# A nanobody against ribosomal RNA large subunit methyltransferase K/L, mutant by mutant

Target sequence: MAAALVMLTNWYPDRPFYDPTCGSGTIPIEAALIGLNIAPGLKRSFPSEEWNIFEEGLWDRIRNEAKAAANFDVKLDIGGSDIDPHVIAIAKSNAEKAGVADYVTFKQLALADFTTTKEYGTIVCNPPYGERLSDQEEIEILYKEMGQVFRPLKTWSKYILTSELLFEEFYGERATKKRKLYNGRLRTDFFQYWGTRPPRIKKEIDANESKEK

Starting nanobody (VHH): QVQLVETGGGLVQPGGSLRLSCTASGFTFSDSAMNWVRQAPGKGLEWLSGINASGRITYYADSVKGRFTISRDNAKNTLYLQMNSLQPDDTAVYFCAKQRPGKRFSRRISNFDIWGQGTQVTVSS

Predicted complex (target, then binder):
């Protein structure tokens, strides 16, 4: 599930990635695993708003070349936070077990307190859905906070997985795109808010040429 | 010693203004969401307003929205409530309260773990 969510985004590993409701850290950890296994520029070489067909042999060659080219040239900027300090301890332990502890930062922080000066990053989160009646007011407030924190981040793309039918109303903006996803029997929507496009990147072309030398 | 101390209460005429302050000590103020709550004579506690740790996001009860403004100064460990257009129904003891750590923001008073002793505000002709 988490790897699929990351792969559905427009995130490239040389850009910031963040999950402000990270729980046990599954989404940021999968982003780190993807970033370490895919050299910078490979995902950009096949940019698409639609995840669709890659030639199977071409993709395997690129993946093998990226492994040989030393994944350590990639500087990852991946973070996660959650208001619950106990799940943050679990997230750090999970990152150690996955071998990515040095590439992901986790901290206890309320979503309302998230701030950043970074640009052109990607937010991916799976926030709580309000399963109990007593949680519904808190979940509505959380989704309104999400709108207040995320909407000003114009260069960031935001991807939110939730079963909440009124998510866009609480968030305060209609999504750029919605994608229906099922987690077992639970129907969810993957709400997408696309940030402004970054300037063209000459460094990606130069880096690929340098690696060939 | 963990402590919240409210000041700034007093007697004011209808239509007047007051500014309440709440000074915090003994915990990391800048990490905590904070709230204002009041209790009118013979009535229960009424949540009025909340503010997140950074001060960027504020929340208001409908009864005070537009008249009251919550703010904070994290460098001074102080929470404020500016109260304008005060009416006799605003007469109450006003408390500041700290949100429990690890809890999402909620208007539920049971989510507040540290309370001040309160300051009296009286609005009378």
């Amino acid at each position: 599930m988490a790897a699929a969510l990351v792969m559905l985004t427009n995130w490239y590993p040389d850009r910031p990635f963040y999950d402000p409701t990270c729980g046990s850290g599954t989404i940021p950890i999968e982003a780190a695993l993807i970033g370490l296994n895919i050299a910078p520029g490979l995902k950009r070489s096949f940019p698409s708003e639609e995840w669709n067909i890659f030639e199977e042999g071409l993709w395997d060659r690129i993946r093998n070349e990226a492994k040989a080219a030393a994944n350590f040239d990639v500087k990852l900027d991946i973070g996660g936070s959650d208001i619950d300090p106990h799940v943050i301890a679990i997230a750090k332990s999970n990152a150690e077990k996955a071998g990515v502890a040095d590439y992901v930062t986790f901290k206890q922080l309320a979503l309302a307190d998230f701030t950043t000066t970074k640009e052109y990053g990607t937010i991916v989160c799976n926030p709580p859905y309000g399963e109990r009646l007593s949680d519904q007011e808190e979940i509505e407030i959380l989704y309104k906070e999400m709108g207040q924190v995320f909407r000003p981040l114009k260069t960031w793309s935001k991807y939110i997985l939730t079963s909440e039918l009124l998510f866009e109303e609480f968030y305060g903006e209609r999504a750029t795109k919605k994608r229906k996803l099922y987690n077992g029997r639970l129907r969810t929507d993957f709400f997408q808010y696309w940030g402004t496009r970054p300037p063209r990147i000459k460094k990606e072309i130069d880096a690929n040429e340098s690696k060939e030398k | 010693q963990v402590q919240l101390v409210e000041t700034g209460g007093g007697l004011v005429q209808p239509g007047g203004s007051l500014r309440l302050s709440c000074t915090a000590s003994g915990f990391t103020f800048s990490d905590s969401a904070m709230n204002w709550v009041r209790q009118a004579p013979g009535k229960g506690l009424e949540w009025l307003s909340g503010i997140n740790a950074s001060g960027r996001i504020t929340y208001y009860a409908d009864s005070v929205k537009g008249r009251f403004t919550i703010s904070r100064d994290n460098a001074k460990n102080t929470l404020y409530l500016q109260m304008n257009s005060l009416q006799p129904d605003d007469t109450a003891v006003y408390f500041c309260a700290k949100q429990r750590p690890g809890k999402r923001f909620s208007r539920r008073i049971s989510n507040f773990d540290i309370w001040g002793q309160g300051t009296q505000v009286t609005v009378s002709s």

The target is ribosomal RNA large subunit methyltransferase K/L from Lactobacillales, or possibly one domain of it. Numbering runs sequentially along each chain, with no antibody scheme. All structures and effects on binding here are a prediction model's presumably sensible estimates, and none has been measured.

The site mixes acidic and nonpolar side chains on helices and neighboring loops. The nanobody's CDR2 hydrogen bonds to target Ala112, Asp113, Phe114 and Glu145. Its CDR3 lies against target Pro128 and Ile141, and pairs arginines with target Glu137 and Glu138. Each mutant is made from the current lead, initially the starting nanobody.

## 1. Proline 101 to glutamate and phenylalanine 105 to methionine

If proline 101 to glutamate and phenylalanine 105 to methionine are introduced together in CDR3, the predicted verdict for binding is a large improvement. Pro101 has no consistent contact, whereas Glu101 rests against target Pro85. Met105 covers target Ile141 as the phenylalanine does, and binder Arg104 gains contact with target Ile83.

Removing a proline may free the loop's backbone, and a flexible methionine may fit better than a rigid ring, but we cannot divide the credit. This mutant becomes the current lead.

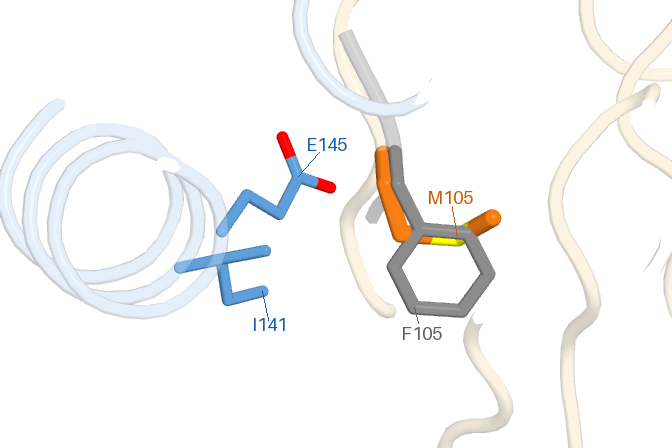
Phenylalanine 105 to methionine, with the old side chain in gray, the new one in orange, and target Ile141 and Glu145 in blue. Here and below, any dashes link polar atoms that lie close in one sampled model; the discussion ignores those that don't recur across predictions.

## 2. Isoleucine 57 to valine

Changing isoleucine 57 to valine is predicted to destabilize the complex greatly. In the lead, this CDR2 side chain sits against target Ala112 and Gln148; with valine, the nanobody cannot be placed reliably. Valine is only one carbon shorter, so the extra reach probably matters here. Ile57 stays.

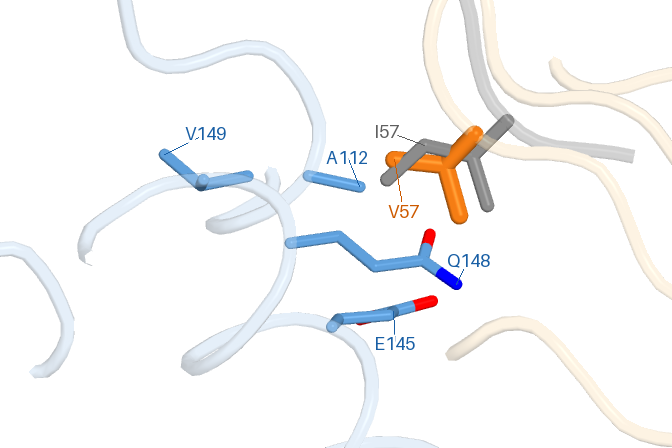
Isoleucine 57 to valine, beside target Ala112, Glu145, Gln148 and Val149.

## 3. Glutamate 101 to leucine

Predicted affinity after changing glutamate 101 to leucine turns out about the same. Leucine leans on target Pro85 just as glutamate does, which suggests that this contact has no need of a negative charge. The lead keeps Glu101.

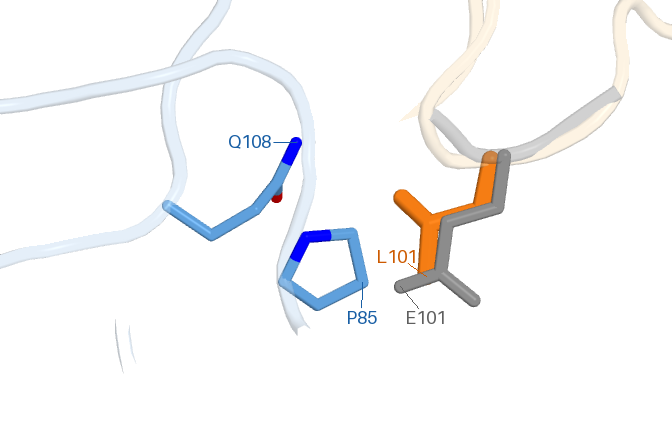
Glutamate 101 to leucine, with target Pro85 and Gln108.

## 4. Asparagine 52 to aspartate

Asparagine 52 to aspartate versus the current lead gives a large predicted advantage to the lead. Asn52, in CDR2, touches target Ala112 and hydrogen bonds both to its backbone and to target Asp113. The mutant has no dependable binding geometry. Aspartate keeps the shape but cannot donate those hydrogen bonds, and its charge would likely repel Asp113. Asn52 is retained.

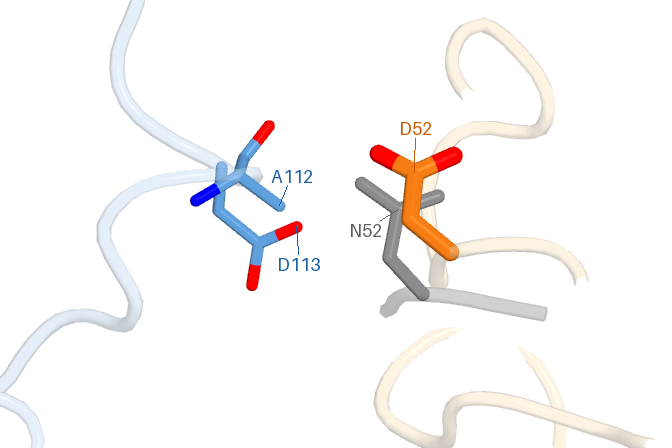
Asparagine 52 to aspartate, next to target Ala112 and Asp113.

## 5. Methionine 105 to tryptophan

The computed effect of methionine 105 to tryptophan is strongly unfavorable for binding. Tryptophan still meets target Ile141, but binder Tyr59 loses its packing against target Glu145. The bulky indole may crowd the stretch of helix that CDR2 and CDR3 share. Met105 stays.

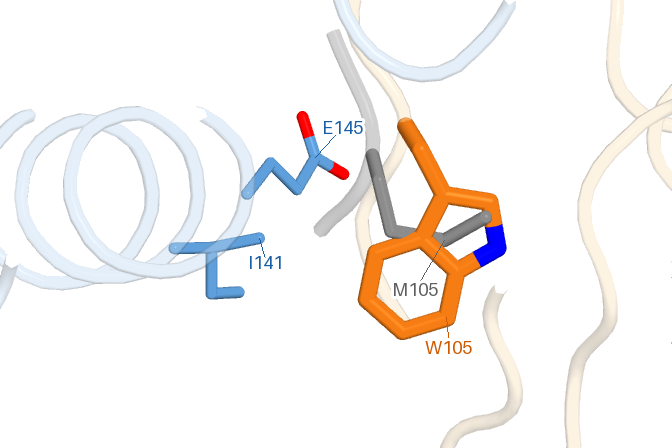
Methionine 105 to tryptophan, with target Ile141 and Glu145.

## 6. Alanine 53 to lysine

Once we change alanine 53 to lysine, binding is expected to decrease relative to the current lead. Ala53 hydrogen bonds to target Asp113 through its backbone. Lysine instead lies against that aspartate and forms a salt bridge, while binder Ser54 loses its own backbone bond to it. The charge pair apparently does not repay the disturbance to the CDR2 main chain, and the lead keeps Ala53.

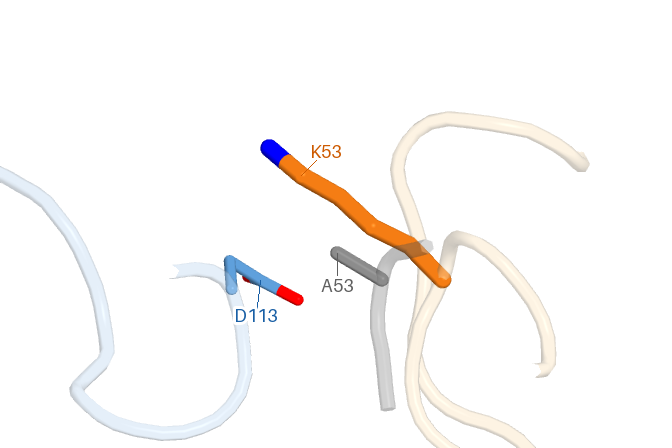
Alanine 53 to lysine, beside target Asp113.

## 7. Isoleucine 57 to threonine

If isoleucine 57 to threonine is introduced, the predicted verdict is severely impaired binding. Isoleucine's fit against target Ala112 and Gln148 gives way to an uncertain placement of the nanobody. Threonine is both shorter and more polar, but the nonpolar valine also does badly, so lost length may be explanation enough. Ile57 remains.

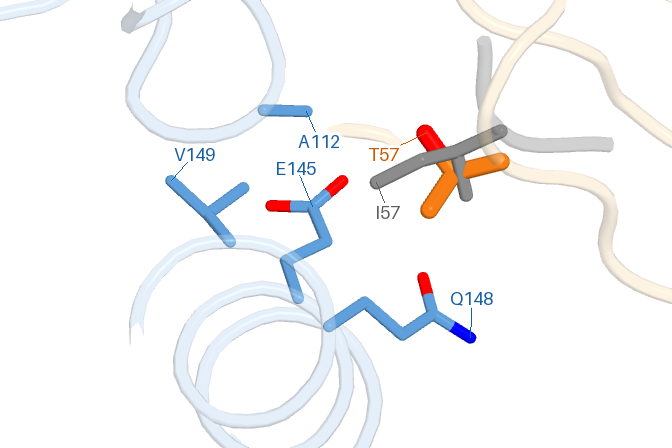
Isoleucine 57 to threonine, among target Ala112, Glu145, Gln148 and Val149.

## 8. Arginine 104 to valine and asparagine 111 to phenylalanine

The modelled outcome of arginine 104 to valine with asparagine 111 to phenylalanine is a much less stable complex. In the lead's CDR3, Arg104 stretches across target Ile83, Pro128 and Leu142, and Asn111 hydrogen bonds to target Glu138. No trustworthy arrangement emerges for the mutant.

Valine lacks arginine's reach, and a phenyl ring cannot replace an amide's hydrogen bond. Either loss could be responsible, and neither change is kept.

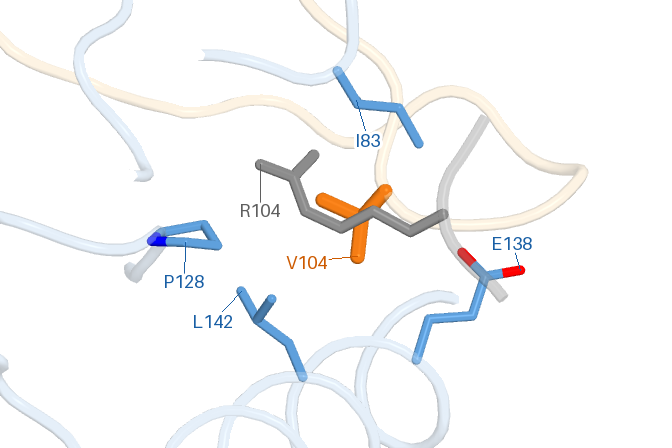
Arginine 104 to valine, with target Ile83, Pro128, Glu138 and Leu142.

## 9. Glutamine 99 to arginine

Predicted affinity following glutamine 99 to arginine turns out higher. Gln99, near the start of CDR3, has no persistent contact, and arginine only grazes target Ile83, so the contacts do not explain the gain. Added positive charge near an acidic site is one possibility. The Arg99 mutant becomes the current lead.

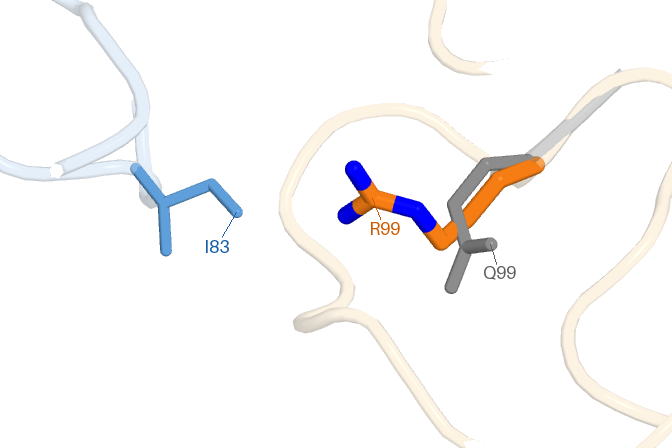
Glutamine 99 to arginine, near target Ile83.

## 10. Tyrosine 59 to leucine

Setting tyrosine 59 to leucine against the current lead, predicted binding favors the lead by a wide margin. Tyr59, in CDR2, lies across target Ile141 and Glu145 and hydrogen bonds to the glutamate. Leucine keeps only the Ile141 contact, and binder Ala53 also loses its backbone bond to target Asp113. The tyrosine seems to help seat the whole loop, and it stays.

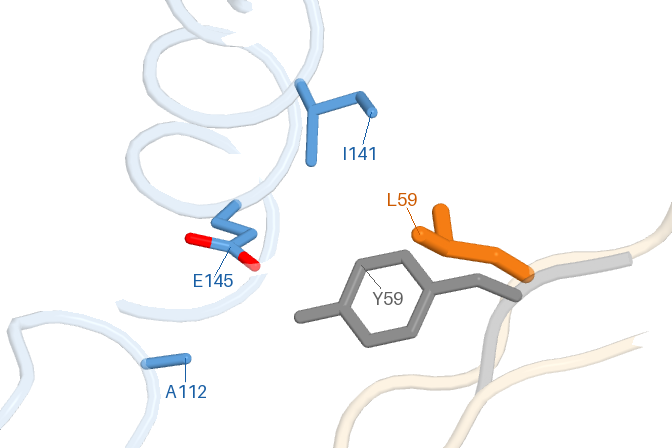
Tyrosine 59 to leucine, with target Ala112, Ile141 and Glu145.

## 11. Isoleucine 57 to leucine

For isoleucine 57 to leucine, the computed effect on binding is roughly neutral. Leucine preserves the contacts with target Ala112 and Gln148 and adds Glu145, while binder Arg56 gains a hydrogen bond to the Ala112 backbone. These additions bring no clear benefit. Taken with valine and threonine, this suggests that the size of the aliphatic side chain matters more than where it branches. The lead keeps Ile57.

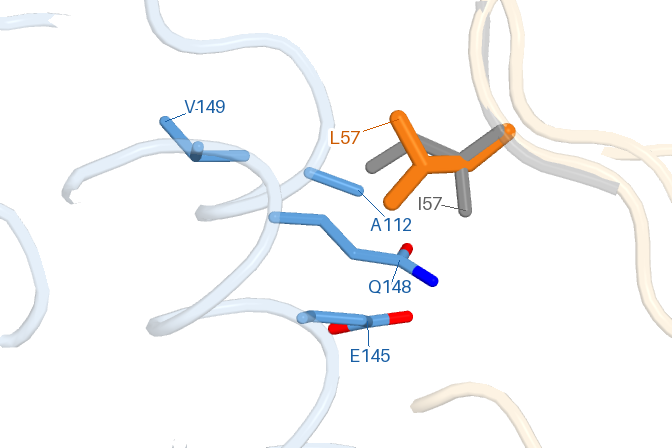
Isoleucine 57 to leucine, beside target Ala112, Glu145, Gln148 and Val149.

## 12. Serine 54 to isoleucine

Once we change serine 54 to isoleucine, binding is expected to increase over the current lead. The backbone hydrogen bond to target Asp113 survives, and the larger side chain now rests on that residue too. Elsewhere in CDR2, Arg56 gains a hydrogen bond to the backbone of target Ala112 and contact with target Val149, and Ile57 reaches target Glu145.

Isoleucine plausibly settles the loop more snugly while leaving its main-chain bonding intact. This mutant is the new lead.

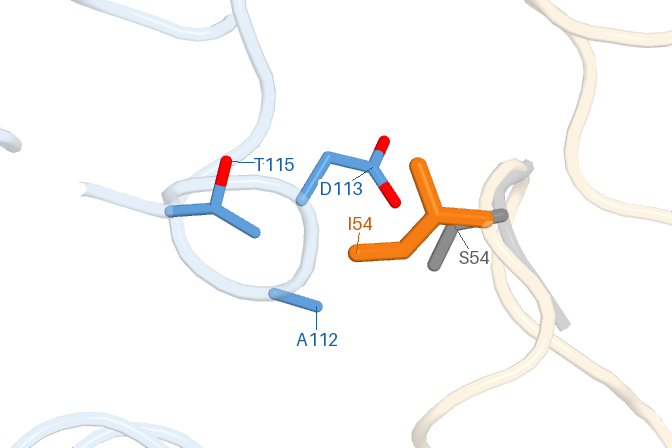
Serine 54 to isoleucine, with target Ala112, Asp113 and Thr115.

## 13. Glycine 102 to lysine

If glycine 102 to lysine is introduced, the computed verdict for binding is a large impairment. Gly102, in CDR3, just brushes target Ile83 and Pro85, and the lysine mutant finds no convincing position on the target. There may be no room for a long side chain, or the loop may need backbone angles that favor glycine. Gly102 stays.

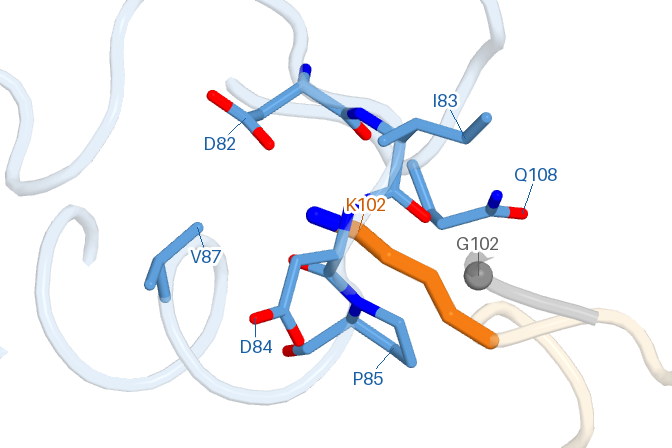
Glycine 102 to lysine, with the mutant laid onto the earlier design's pose near target Asp82, Ile83, Asp84, Pro85, Val87 and Gln108.

## 14. Isoleucine 54 to threonine and tyrosine 59 to phenylalanine

Together, isoleucine 54 to threonine and tyrosine 59 to phenylalanine are predicted to destabilize the complex sharply. Position 54 goes from backbone bonding and packing with target Asp113 to a glancing contact. Phe59 still covers target Ile141 and Glu145 and adds Lys144, but without a hydroxyl it loses the hydrogen bond to Glu145. Binder Arg56 also slips off target Val149.

CDR2 appears loosened at both positions, and we cannot assign the loss to either alone. The lead is unchanged.

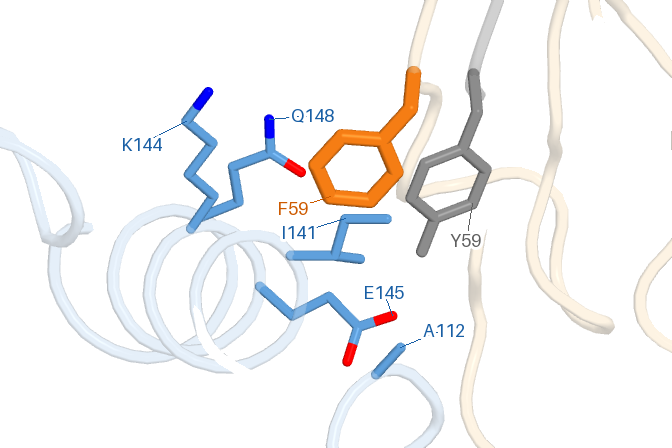
Tyrosine 59 to phenylalanine, with target Ala112, Ile141, Lys144, Glu145 and Gln148.

## 15. Asparagine 52 to histidine

Modelled affinity following asparagine 52 to histidine turns out lower. Histidine still touches target Ala112, but trades the hydrogen bonds to Ala112 and Asp113 for one to target Glu145. Binder Arg56 and Ile57 lose their respective contacts with target Val149 and Glu145. As with aspartate, the likely lesson is that this spot suits a compact, neutral amide. Asn52 stays.

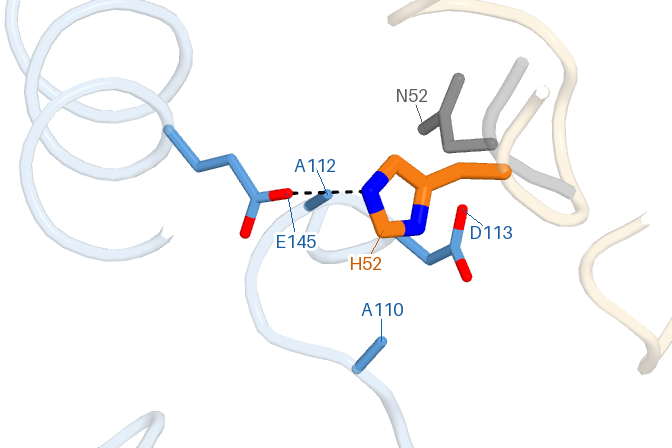
Asparagine 52 to histidine, among target Ala110, Ala112, Asp113 and Glu145.

## 16. Glutamate 101 to histidine

Glutamate 101 to histidine versus the current lead is about a tie in predicted binding. Histidine leaves target Pro85 for target Gln108, which it both touches and hydrogen bonds. One modest contact seems to substitute for another, and Glu101 is retained.

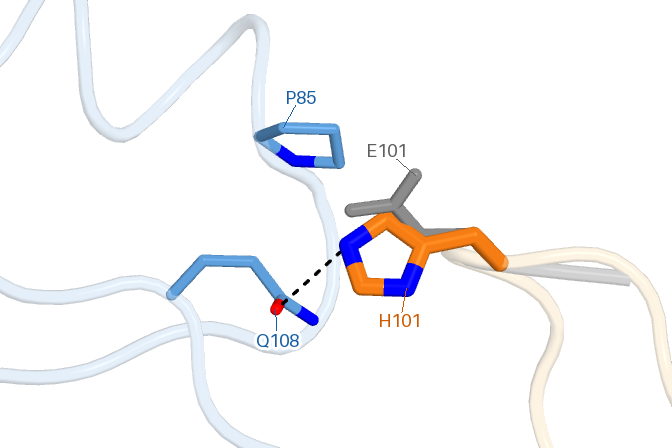
Glutamate 101 to histidine, near target Pro85 and Gln108.

## 17. Alanine 53 to glycine

The predicted effect of alanine 53 to glycine is essentially neutral for binding. Glycine makes the same backbone hydrogen bond to target Asp113, so the methyl group seems dispensable. That fits the lysine mutant, where the trouble accompanies lost main-chain bonds. The lead keeps Ala53.

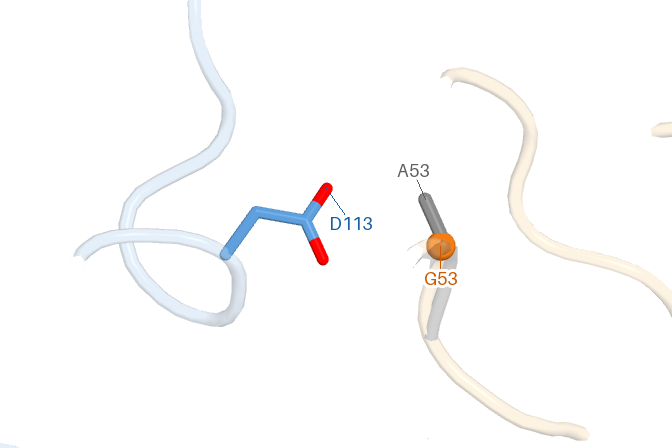
Alanine 53 to glycine, beside target Asp113.

## 18. Isoleucine 54 to threonine and glutamate 101 to alanine

Once isoleucine 54 to threonine is combined with glutamate 101 to alanine, binding is expected to fall below that of the current lead. Thr54 again only skims target Asp113, without the backbone bond, and Ala101 gives up the contact with target Pro85. Binder Arg56 loses target Val149, and binder Ile57 loses target Glu145.

Both Thr54 mutants fare poorly, which casts suspicion on threonine, and the steeper drop with Phe59 hints that the tyrosine hydroxyl matters. None of these changes is tested alone, however. The lead stands.

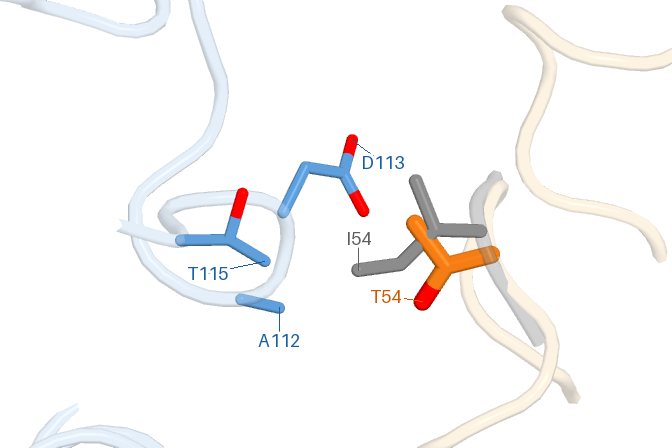
Isoleucine 54 to threonine, with target Ala112, Asp113 and Thr115.

## The best design

The best design is mutant 12, which carries serine 54 to isoleucine, glutamine 99 to arginine, proline 101 to glutamate and phenylalanine 105 to methionine. It is predicted to bind far better than the start, and its interface is modelled with confidence.

Final sequence: QVQLVETGGGLVQPGGSLRLSCTASGFTFSDSAMNWVRQAPGKGLEWLSGINAIGRITYYADSVKGRFTISRDNAKNTLYLQMNSLQPDDTAVYFCAKRREGKRMSRRISNFDIWGQGTQVTVSS

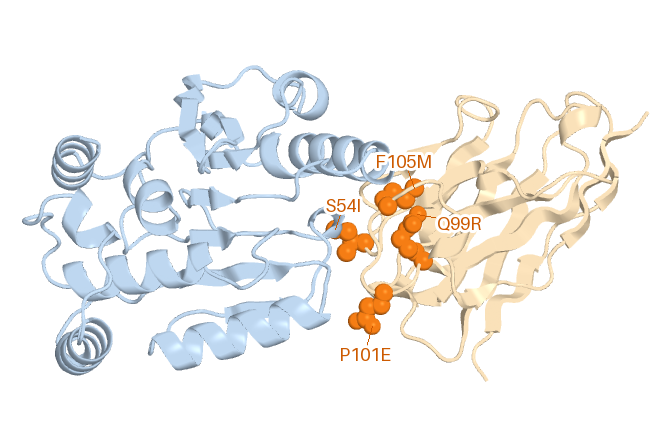
The whole final complex, with the target in pale blue, the nanobody in pale orange and the side chains that differ from the start as orange spheres.

## What this target wants from a binder

The predictions favor a CDR2 fitted closely around target Ala112 and Asp113. On the binder, that means asparagine at 52, a small residue at 53 and isoleucine at 54, with the backbones of 53 and 54 bonded to the aspartate and Arg56 bonded to the target's main chain. Position 57 suits isoleucine or leucine, and 59 suits a tyrosine that covers target Ile141 while hydrogen bonding to Glu145.

In CDR3, they favor arginine at 99, glycine at 102 and methionine over tryptophan at 105, while 101 accepts glutamate, leucine or histidine. Binder Arg104 spans target Ile83 and Pro128, and binder Arg107 and Arg108 form salt bridges with target Glu137 and Glu138, although no mutant isolates the contribution of any of these three.

The predictions argue against aspartate or histidine at binder position 52, lysine at 53 or 102, a shorter side chain at 57 and leucine at 59. Even on this acidic surface, a new salt bridge looks like a poor trade if it costs the backbone hydrogen bonds to target Asp113.